# Antibody Mutations Against a HicA-Family Toxin

The target is a bacterial addiction module toxin of the HicA family.

Target sequence: MAKLPVISGAEAVKTFERAGWRRDRQRGSHVVMLKKGEMASLSVPQHRELAPGTLRSLIRAARMTVDEFADLL

Starting antibody Fv, VH then VL: VH: EVQLVESGGGLVQPKGSLKLSCAASGFTFGFFRMNWVRQAPGKGLEWVARIDYSSDGGATYYADSVKDRFTISRDDSQSMLYLQMNNLKTEDTAMYYCVRRKVVVLGRSRIILLGYWGQGTLVTVSA VL: DIQMTQSTSSLSASLGDRVTISCRASQDINGKLNWYQQKPDGTVKVLIYYANKLYSGVPSRFSGSGSGTDYSLTISNLEQEDIATYFCQQYSEDSFTFGGGTKLEIK

Predicted structure:
Amino acid sequence: MAKLPVISGAEAVKTFERAGWRRDRQRGSHVVMLKKGEMASLSVPQHRELAPGTLRSLIRAARMTVDEFADLL
Amino acid sequence: EVQLVESGGGLVQPKGSLKLSCAASGFTFGFFRMNWVRQAPGKGLEWVARIDYSSDGGATYYADSVKDRFTISRDDSQSMLYLQMNNLKTEDTAMYYCVRRKVVVLGRSRIILLGYWGQGTLVTVSA
Amino acid sequence: DIQMTQSTSSLSASLGDRVTISCRASQDINGKLNWYQQKPDGTVKVLIYYANKLYSGVPSRFSGSGSGTDYSLTISNLEQEDIATYFCQQYSEDSFTFGGGTKLEIK
Repeated sequence: MAKLPVISGAEAVKTFERAGWRRDRQRGSHVVMLKKGEMASLSVPQHRELAPGTLRSLIRAARMTVDEFADLL
Repeated sequence: EVQLVESGGGLVQPKGSLKLSCAASGFTFGFFRMNWVRQAPGKGLEWVARIDYSSDGGATYYADSVKDRFTISRDDSQSMLYLQMNNLKTEDTAMYYCVRRKVVVLGRSRIILLGYWGQGTLVTVSA
Repeated sequence: DIQMTQSTSSLSASLGDRVTISCRASQDINGKLNWYQQKPDGTVKVLIYYANKLYSGVPSRFSGSGSGTDYSLTISNLEQEDIATYFCQQYSEDSFTFGGGTKLEIK
């Protein structure tokens, strides 16, 4: 089972872009991302280091596995 | 569960051509870099080629021993990996494995392993 | 290009023995070395990653050590199922290089 990476919000946004998500708008310190065919949006905090719980929730919301996310970093 | 099934191996004469296929399932194929690794009879393992994600341009990389003769490609819609082998030589005789990497993260570091292997398909190049 | 050398191509040992398999890199690889087991049926599995970390599901009798250019795999209390060929492998973002392999036989 893959462990969560230690990454910034900006790195997470780039990784989700590789998974087909696109930036929609910025809401304060968060980047909101959308993907065609997905009902949910992602709200990615632009911290220099994302909390592990936050990252895990984003990956789950993106309907990805941790392995998929790690390979796209 | 990750499954990789190679096909297309067989007997071919020197200077001939052959195209190998690998059918992938159990994961989102387009999110992973894919590899071919081969093993000549009674010899060690040799990495042959890698292809990046299509979304990242699909860059390809080759071992010097096969460069300009082999072409790796992918079809993400069908979850297929391919290896086109041209101008085959007797030293290309080997079991060819389709391999997906596994990335292990340790904090900010990424460790890359060849974690998932198919059963292989045998290519024999003989006069 | 980084060359990986396993100076011993085959090794014969008895059940219960401790064996050590060596691997040398042509330049410092900073611990970026993995160990693989290939069973006689051709099945390949990861044993050790990042020089000394045990992969999930691998028995604790396997261990790795080394740094710089010199690395080793140790198998304690050798069992019949350990009959296999062992490969070291260095990695980078762009390529992988395997050692020549060390075939382990039980005498």

The structures here are modelled, and each effect on binding comes from comparing the computed quality of the modelled interfaces; nothing was measured. Residues are numbered sequentially along each chain.

## 1. Phe31Trp and Val105Ile in VH

Starting from the original antibody as the incumbent, does combining Phe31Trp in CDR-H1 with Val105Ile in CDR-H3 improve predicted binding to the target?

Yes, the model predicts better binding, and both mutations are carried forward. VH Phe31 packs on target Ala19, Met64, Glu68 and Leu72, and Trp31 keeps all four contacts. VH Val105 touches only target Pro5, whereas Ile105 also reaches Lys3 and Ala70. Elsewhere, VH Tyr53 and Arg101 gain hydrogen bonds to the target's backbone near its C-terminal end, while VH Thr28 and Ser55 each lose one. Two larger apolar side chains probably cover more of the surface, but the pair was tried together, so neither mutation can claim the gain.

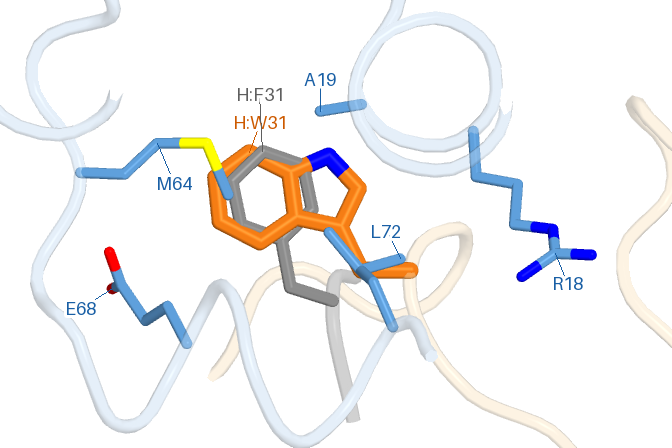
VH Phe31Trp beside target Arg18, Ala19, Met64, Glu68 and Leu72, with the old side chain in gray, the new one in orange and the target's residues in blue. In every panel, a dashed line is a polar contact in that particular model; the text counts only contacts that most of the models share.

## 2. Ile105Thr in VH

True or false: compared with the incumbent, Ile105Thr in CDR-H3 changes predicted binding very little.

False; predicted binding deteriorates, and the incumbent keeps Ile105. The isoleucine packs on target Lys3, Pro5 and Ala70. Thr105 holds on to Pro5 and makes a hydrogen bond to the backbone of Lys3, but its packing on Lys3 and Ala70 is gone. Two contacts also appear elsewhere, a salt bridge from VH Lys102 to target Asp67 and a backbone hydrogen bond between VH Gly107 and target Val6, yet the candidate still falls behind. The likely reason is that this spot rewards apolar bulk more than polarity.

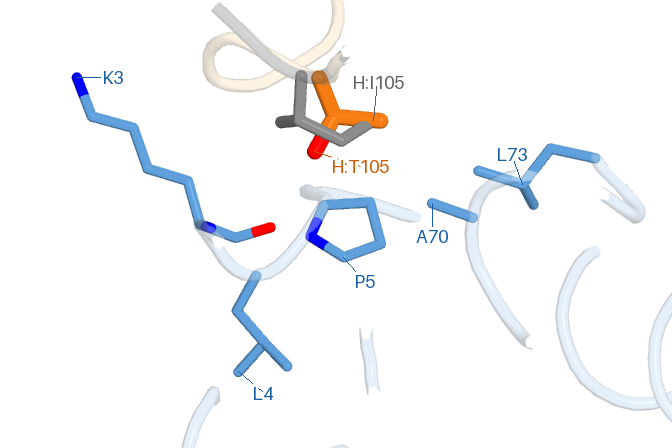
VH Ile105Thr near target Lys3, Leu4, Pro5, Ala70 and Leu73.

## 3. Arg101Ser and Arg108Lys in VH

What is the double mutation Arg101Ser and Arg108Lys, both in CDR-H3, likely to do to binding?

Likely diminish it severely; the incumbent stands. In the incumbent, the side chain of VH Arg101 hydrogen-bonds to the backbone of target Asp71 and Leu73, while VH Arg108 packs on Val6 and forms a salt bridge with Glu49. In the candidate, the model cannot place either new side chain with confidence, so there are no dependable new contacts to read. Serine is short and uncharged, which may leave arginine's role at 101 unfilled. Lysine does keep the positive charge at 108, and the pair does not show how the damage divides.

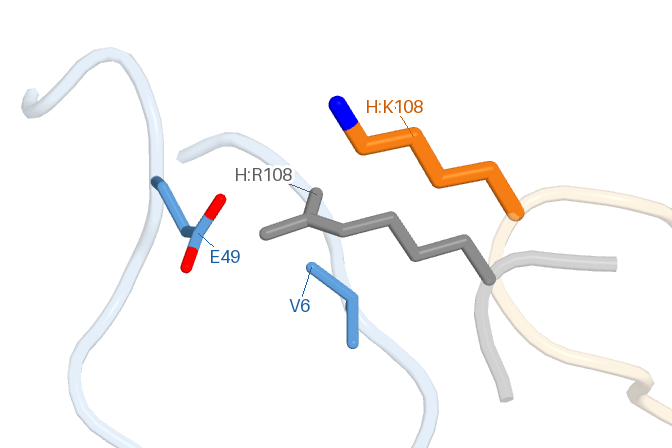
VH Arg108Lys near target Val6 and Glu49.

## 4. Trp31Tyr and Ser55Thr in VH

I am working through a panel of designs and would appreciate a view: do Trp31Tyr in CDR-H1 and Ser55Thr in CDR-H2 together make the binder stick better to the target?

No, predicted binding stays roughly where it was, and the incumbent is kept. Tyr31 retains the tryptophan's packing on target Ala19, Met64, Glu68 and Leu72 and adds a hydrogen bond to Lys35. Ser55 makes only marginal contact with target Glu17 and Arg18; Thr55 packs on Arg18 and hydrogen-bonds to its backbone. Against this, VH Asp56 loses its salt bridge with target Arg18, VH Arg100 loses one with Asp71, and VH Tyr53 loses a hydrogen bond to the backbone of Leu73. Gains and losses plausibly cancel.

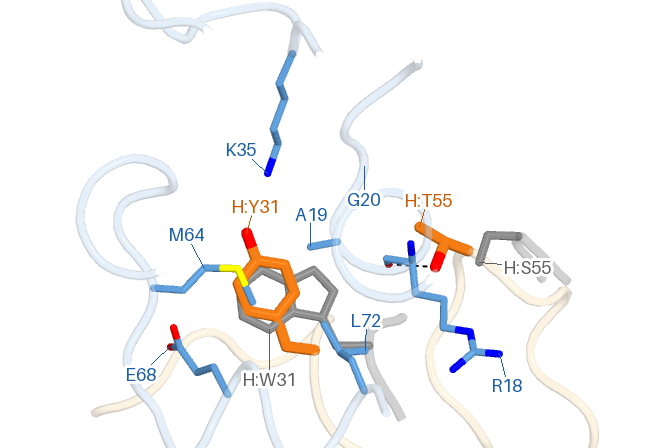
VH Trp31Tyr and Ser55Thr near target Arg18, Ala19, Gly20, Lys35, Met64, Glu68 and Leu72.

## 5. Trp31Tyr and Arg108Phe in VH

Say whether Trp31Tyr, now joined by Arg108Phe in CDR-H3, raises predicted binding.

It doesn't; it lowers it, so the incumbent remains. Tyr31 again keeps the packing of Trp31 and gains the hydrogen bond to target Lys35. Phe108 still packs on target Val6, but it has no charge with which to replace arginine's salt bridge to Glu49. That loss is a reasonable suspect, particularly as Tyr31 was also present in the roughly neutral candidate before this one. It is not proof: VH Arg101 also loses its hydrogen bond to the backbone of Leu73, and the two mutations were made together.

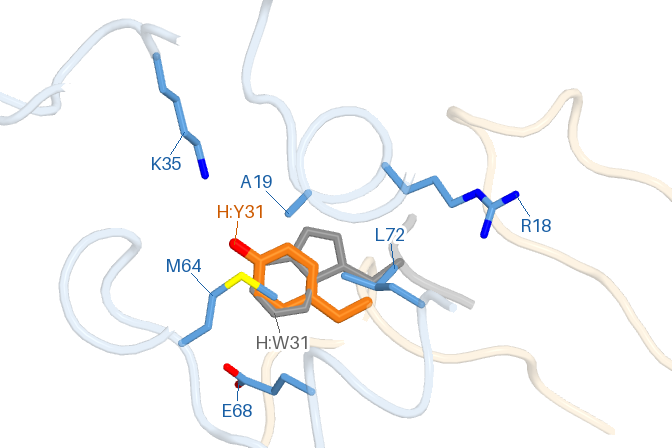
VH Trp31Tyr near target Arg18, Ala19, Lys35, Met64, Glu68 and Leu72.

## 6. Arg108Trp and Arg110Lys in VH

Do Arg108Trp and Arg110Lys, two CDR-H3 mutations, improve predicted binding to the target?

No, they make it far worse, and the incumbent is unchanged. Its Arg108 packs on target Val6 and pairs with Glu49, while its Arg110 packs on Leu73 and forms a salt bridge with Glu11. Neither Trp108 nor Lys110 settles into a position the model trusts. Tryptophan is large and uncharged, so it cannot restore the pairing with Glu49. Lysine could in principle still pair with Glu11, so the contacts do not explain what, if anything, its share of the loss is.

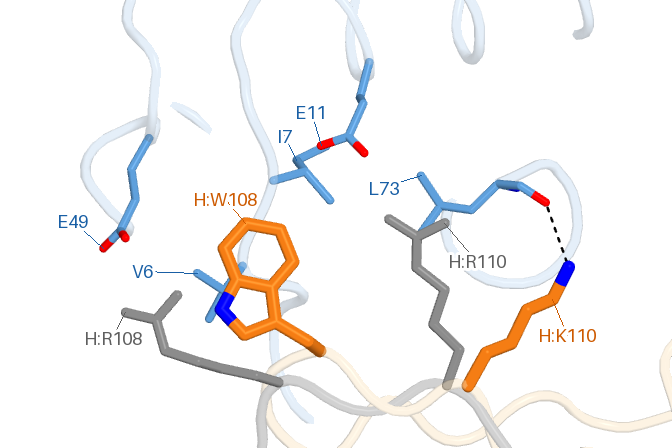
VH Arg108Trp and Arg110Lys near target Val6, Ile7, Glu11, Glu49 and Leu73.

## 7. Tyr53Asp and Arg110His in VH

True or false: set against the incumbent, Tyr53Asp in CDR-H2 plus Arg110His in CDR-H3 barely alters predicted binding.

False; predicted binding deteriorates sharply, and neither mutation is kept. VH Tyr53 packs on target Arg18 and Leu72, and its side chain hydrogen-bonds to the backbone of Asp71, Leu72 and Leu73. Asp53 retains only the contact with Arg18. At 110, histidine still packs on Leu73 but loses the salt bridge to Glu11. A small acid has no aromatic surface to offer Leu72, which may account for part of the fall, though the two mutations cannot be separated here.

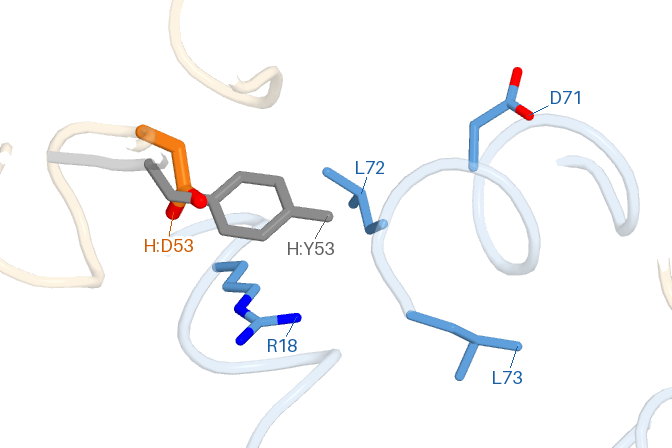
VH Tyr53Asp near target Arg18, Asp71, Leu72 and Leu73.

## 8. Arg110His in VH

What is Arg110His, taken alone, likely to do to binding?

Likely diminish it, though less drastically than the preceding pair; the incumbent keeps its arginine. The contact change is simple: packing on target Leu73 survives and the salt bridge to Glu11 disappears. Histidine is shorter than arginine and usually carries little positive charge near neutral pH, so it is probably a poorer partner for an acid. As the single mutation costs less than the pair did, Tyr53Asp probably added to the damage there.

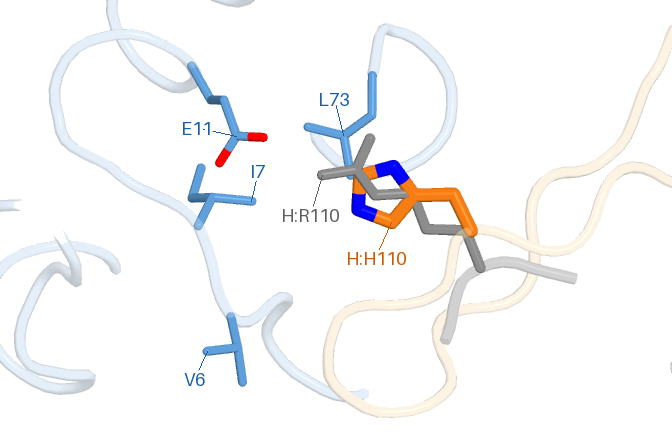
VH Arg110His near target Val6, Ile7, Glu11 and Leu73.

## 9. Tyr53Thr and Ser55Asp in VH

Another from the panel: would Tyr53Thr and Ser55Asp, both in CDR-H2, help the binder hold the target more tightly?

No, the prediction is much worse binding, and the incumbent stays. Its Tyr53 supplies packing on target Arg18 and Leu72 along with hydrogen bonds to the backbone of Asp71, Leu72 and Leu73, whereas its Ser55 only grazes Glu17 and Arg18. The model gives no reliable placement for Thr53 or Asp55. Threonine lacks the aromatic ring, a plausible handicap at 53. The acid at 55 would have both a basic and an acidic neighbor, so its effect is hard to judge, and the pair leaves the blame undivided.

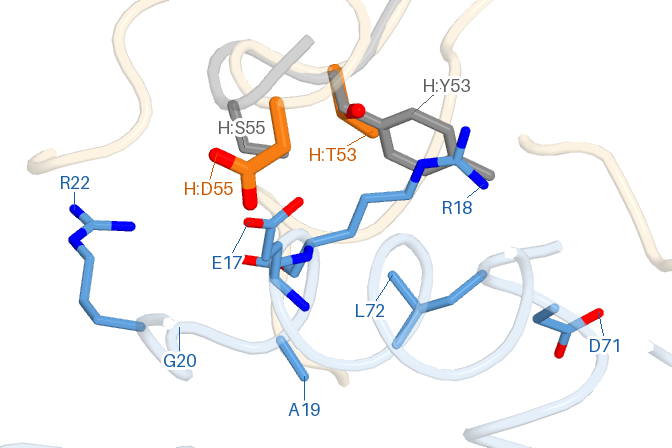
VH Tyr53Thr and Ser55Asp, laid onto the earlier design's pose, near target Glu17, Arg18, Ala19, Gly20, Arg22, Asp71 and Leu72.

## 10. Arg108Ser in VH

Say whether Arg108Ser, made on its own in CDR-H3, raises predicted binding.

It doesn't; it lowers it, and Arg108 remains in the incumbent. The arginine packs on target Val6 and makes a salt bridge with Glu49. Ser108 leaves only a faint contact with Val6 and nothing at Glu49. With no other mutation present, the predicted loss belongs to this substitution. Serine is both shorter and neutral, so reach and charge vanish together, and either could be responsible.

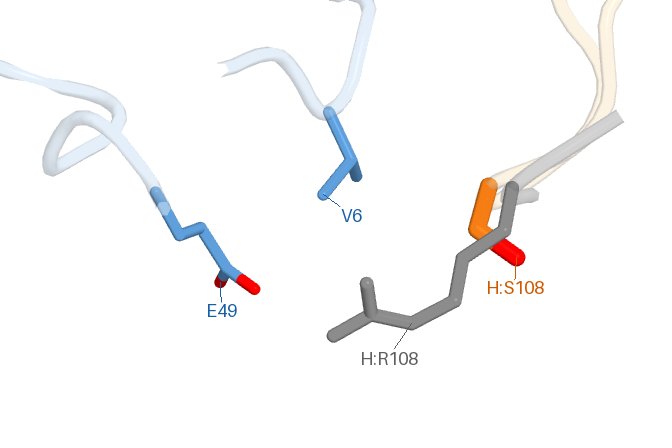
VH Arg108Ser near target Val6 and Glu49.

## 11. Phe32Tyr in VH

Does Phe32Tyr in CDR-H1 improve predicted binding to the target?

Yes, and Tyr32 joins the incumbent. The local picture hardly moves: phenylalanine packs on target Asp71, and so does tyrosine. The one recorded gain lies next door, where the side chain of VH Trp31 now hydrogen-bonds to the backbone of target Ala19. Tyrosine keeps the aromatic ring and adds a polar hydroxyl, which may suit a site beside an acid, but no new hydrogen bond from Tyr32 itself appears. The contacts therefore explain the improvement only in part.

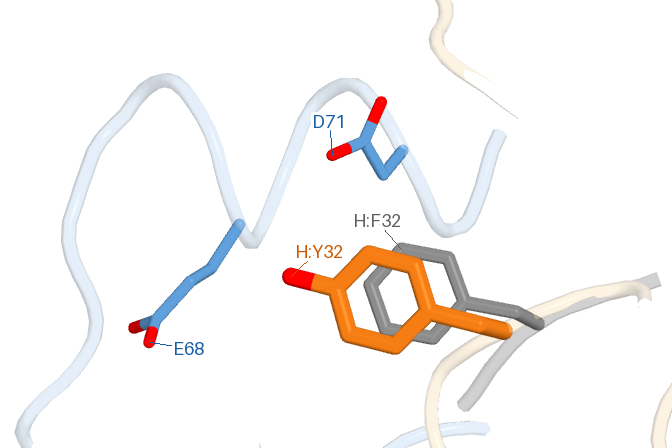
VH Phe32Tyr near target Glu68 and Asp71.

## 12. Ile111Ala in VH and Phe96Tyr in VL

True or false: Ile111Ala in CDR-H3 of VH, together with Phe96Tyr in CDR-L3 of VL, leaves predicted binding close to the incumbent's.

True, and the incumbent is retained. Neither original residue makes a steady contact with the target, and neither replacement does. Small changes appear elsewhere: VH Gly107 and target Val6 share a backbone hydrogen bond, and VH Arg33 comes close to target Arg18, a pairing of like charges. The flat result fits two positions lying away from the contact surface, although opposing small effects could also be hidden in the pair.

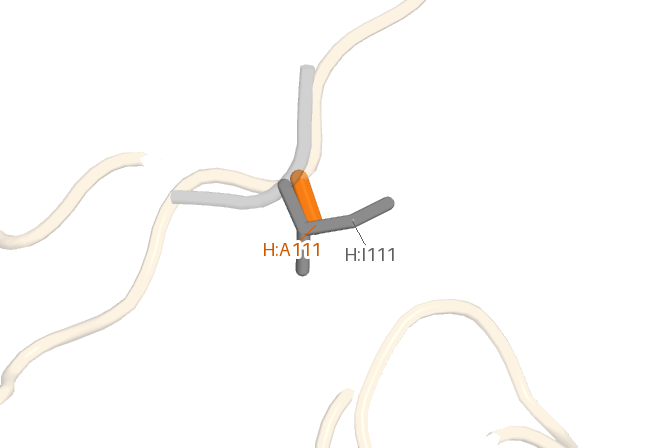
VH Ile111Ala, with no target residue close enough to be drawn.

## 13. Lys102Glu and Gly107Met in VH

What are Lys102Glu and Gly107Met, both in CDR-H3, likely to do to binding?

Likely diminish it greatly; the incumbent holds. VH Lys102 makes salt bridges with target Asp67 and Asp71. Glu102 keeps only a slight contact with Asp71, and reversing the charge beside two acids should bring repulsion in place of attraction. VH Tyr32 does gain a hydrogen bond to Asp71, evidently not enough to compensate. Position 107 has a marginal contact with target Val6 both before and after. The contacts point toward 102, but methionine's share remains untested.

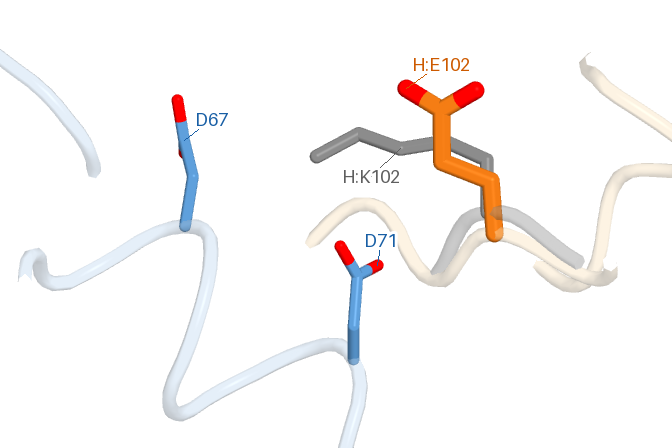
VH Lys102Glu near target Asp67 and Asp71.

## 14. Tyr53Met and Arg108Phe in VH

Here is one more on which a view would help: do Tyr53Met in CDR-H2 and Arg108Phe in CDR-H3 make the binder grip the target better?

No, predicted binding becomes far worse, and the incumbent is untouched. Met53 still packs on target Leu72 but loses Arg18 and all three hydrogen bonds to the backbone of Asp71, Leu72 and Leu73. Phe108 keeps Val6 and forfeits the salt bridge with Glu49. Methionine is apolar but not aromatic, so greasiness alone may be a poor stand-in for tyrosine. Both sites lose contacts, and their costs cannot be told apart.

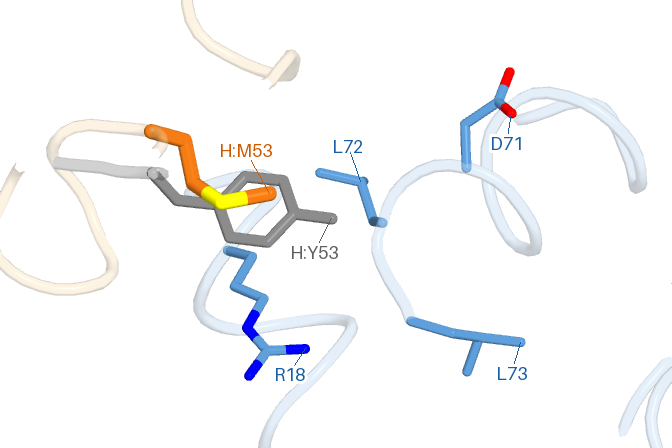
VH Tyr53Met near target Arg18, Asp71, Leu72 and Leu73.

## 15. Trp31Ile and Arg110Met in VH

Say whether Trp31Ile in CDR-H1 and Arg110Met in CDR-H3 raise predicted binding.

They don't; they lower it by a wide margin, and the incumbent survives. VH Trp31 packs on target Ala19, Met64, Glu68 and Leu72 and hydrogen-bonds to the backbone of Ala19. Ile31 is left with Leu72 alone. Met110 still packs on Leu73 but, being uncharged, cannot maintain the salt bridge to Glu11. Isoleucine is much smaller than tryptophan, which probably explains its shorter list of contacts; how much each mutation costs remains unknown.

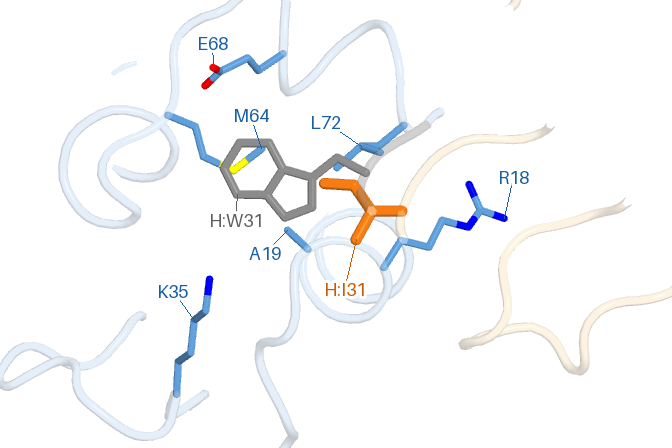
VH Trp31Ile near target Arg18, Ala19, Lys35, Met64, Glu68 and Leu72.

## 16. Tyr53Phe and Ser55Val in VH

Do Tyr53Phe and Ser55Val, neighboring mutations in CDR-H2, improve predicted binding to the target?

Yes, predicted binding improves, and both become part of the incumbent. Phe53 keeps the packing on target Arg18 and Leu72 but gives up the tyrosine's three hydrogen bonds to the target's backbone. Val55 packs on Glu17 as well as Arg18, where serine packed on Arg18 only. VH Arg33 also ends up near target Arg18, a like-charge approach that would not be expected to help. Perhaps the aromatic ring and the added apolar contact outweigh the lost hydrogen bonds, but the pair does not reveal which mutation brings the gain.

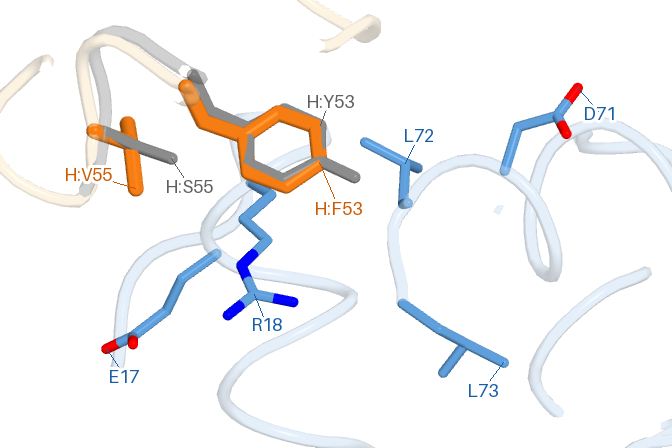
VH Tyr53Phe and Ser55Val near target Glu17, Arg18, Asp71, Leu72 and Leu73.

## The final design

The last incumbent is the best design overall, predicted to bind far better than the starting antibody. It carries Phe31Trp, Phe32Tyr, Tyr53Phe, Ser55Val and Val105Ile, all in VH.

Final antibody Fv, VH then VL: VH: EVQLVESGGGLVQPKGSLKLSCAASGFTFGWYRMNWVRQAPGKGLEWVARIDFSVDGGATYYADSVKDRFTISRDDSQSMLYLQMNNLKTEDTAMYYCVRRKVVILGRSRIILLGYWGQGTLVTVSA VL: DIQMTQSTSSLSASLGDRVTISCRASQDINGKLNWYQQKPDGTVKVLIYYANKLYSGVPSRFSGSGSGTDYSLTISNLEQEDIATYFCQQYSEDSFTFGGGTKLEIK

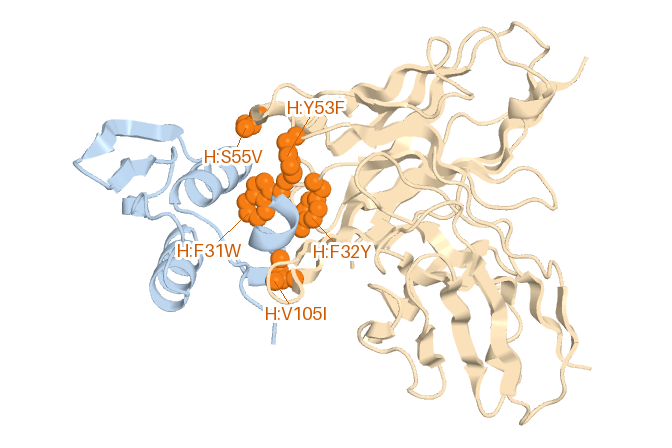
The whole final complex, with the target in pale blue, the binder in pale orange and the side chains that differ from the start as orange spheres.

## What this target wants from a binder

The predictions favor a VH-led interface that combines aromatic and apolar packing with well-placed positive charge. In CDR-H1, position 31 favors a large aromatic: Trp and Tyr keep the packing on target Ala19, Met64, Glu68 and Leu72, while Ile, tested only in a pair, loses most of it. At 32, Tyr is favored over Phe by a clean single mutation.

In CDR-H2, position 53 appears to want an aromatic ring against target Arg18 and Leu72. Asp, Thr and Met all appear in much weaker candidates, though always with a partner mutation. At 55, Val belongs to a successful pair, Thr to a neutral one and Asp to a poor one, so a modest apolar side chain is a sensible but provisional choice.

In CDR-H3, Arg108 and Arg110 face target Glu49 and Glu11. Ser108 and His110 each lower predicted binding alone, and every other replacement tried at either site sits in a losing pair, including lysine, so positive charge by itself may not suffice. Lys102 suits target Asp67 and Asp71, and an acid there is best avoided. Arg101 is probably worth keeping, though its only test was paired. Position 105 favors apolar Ile over Thr, next to target Lys3, Pro5 and Ala70.

Above all, the predictions advise against trading these arginines for neutral side chains, or the aromatics at 31 and 53 for small or non-aromatic ones.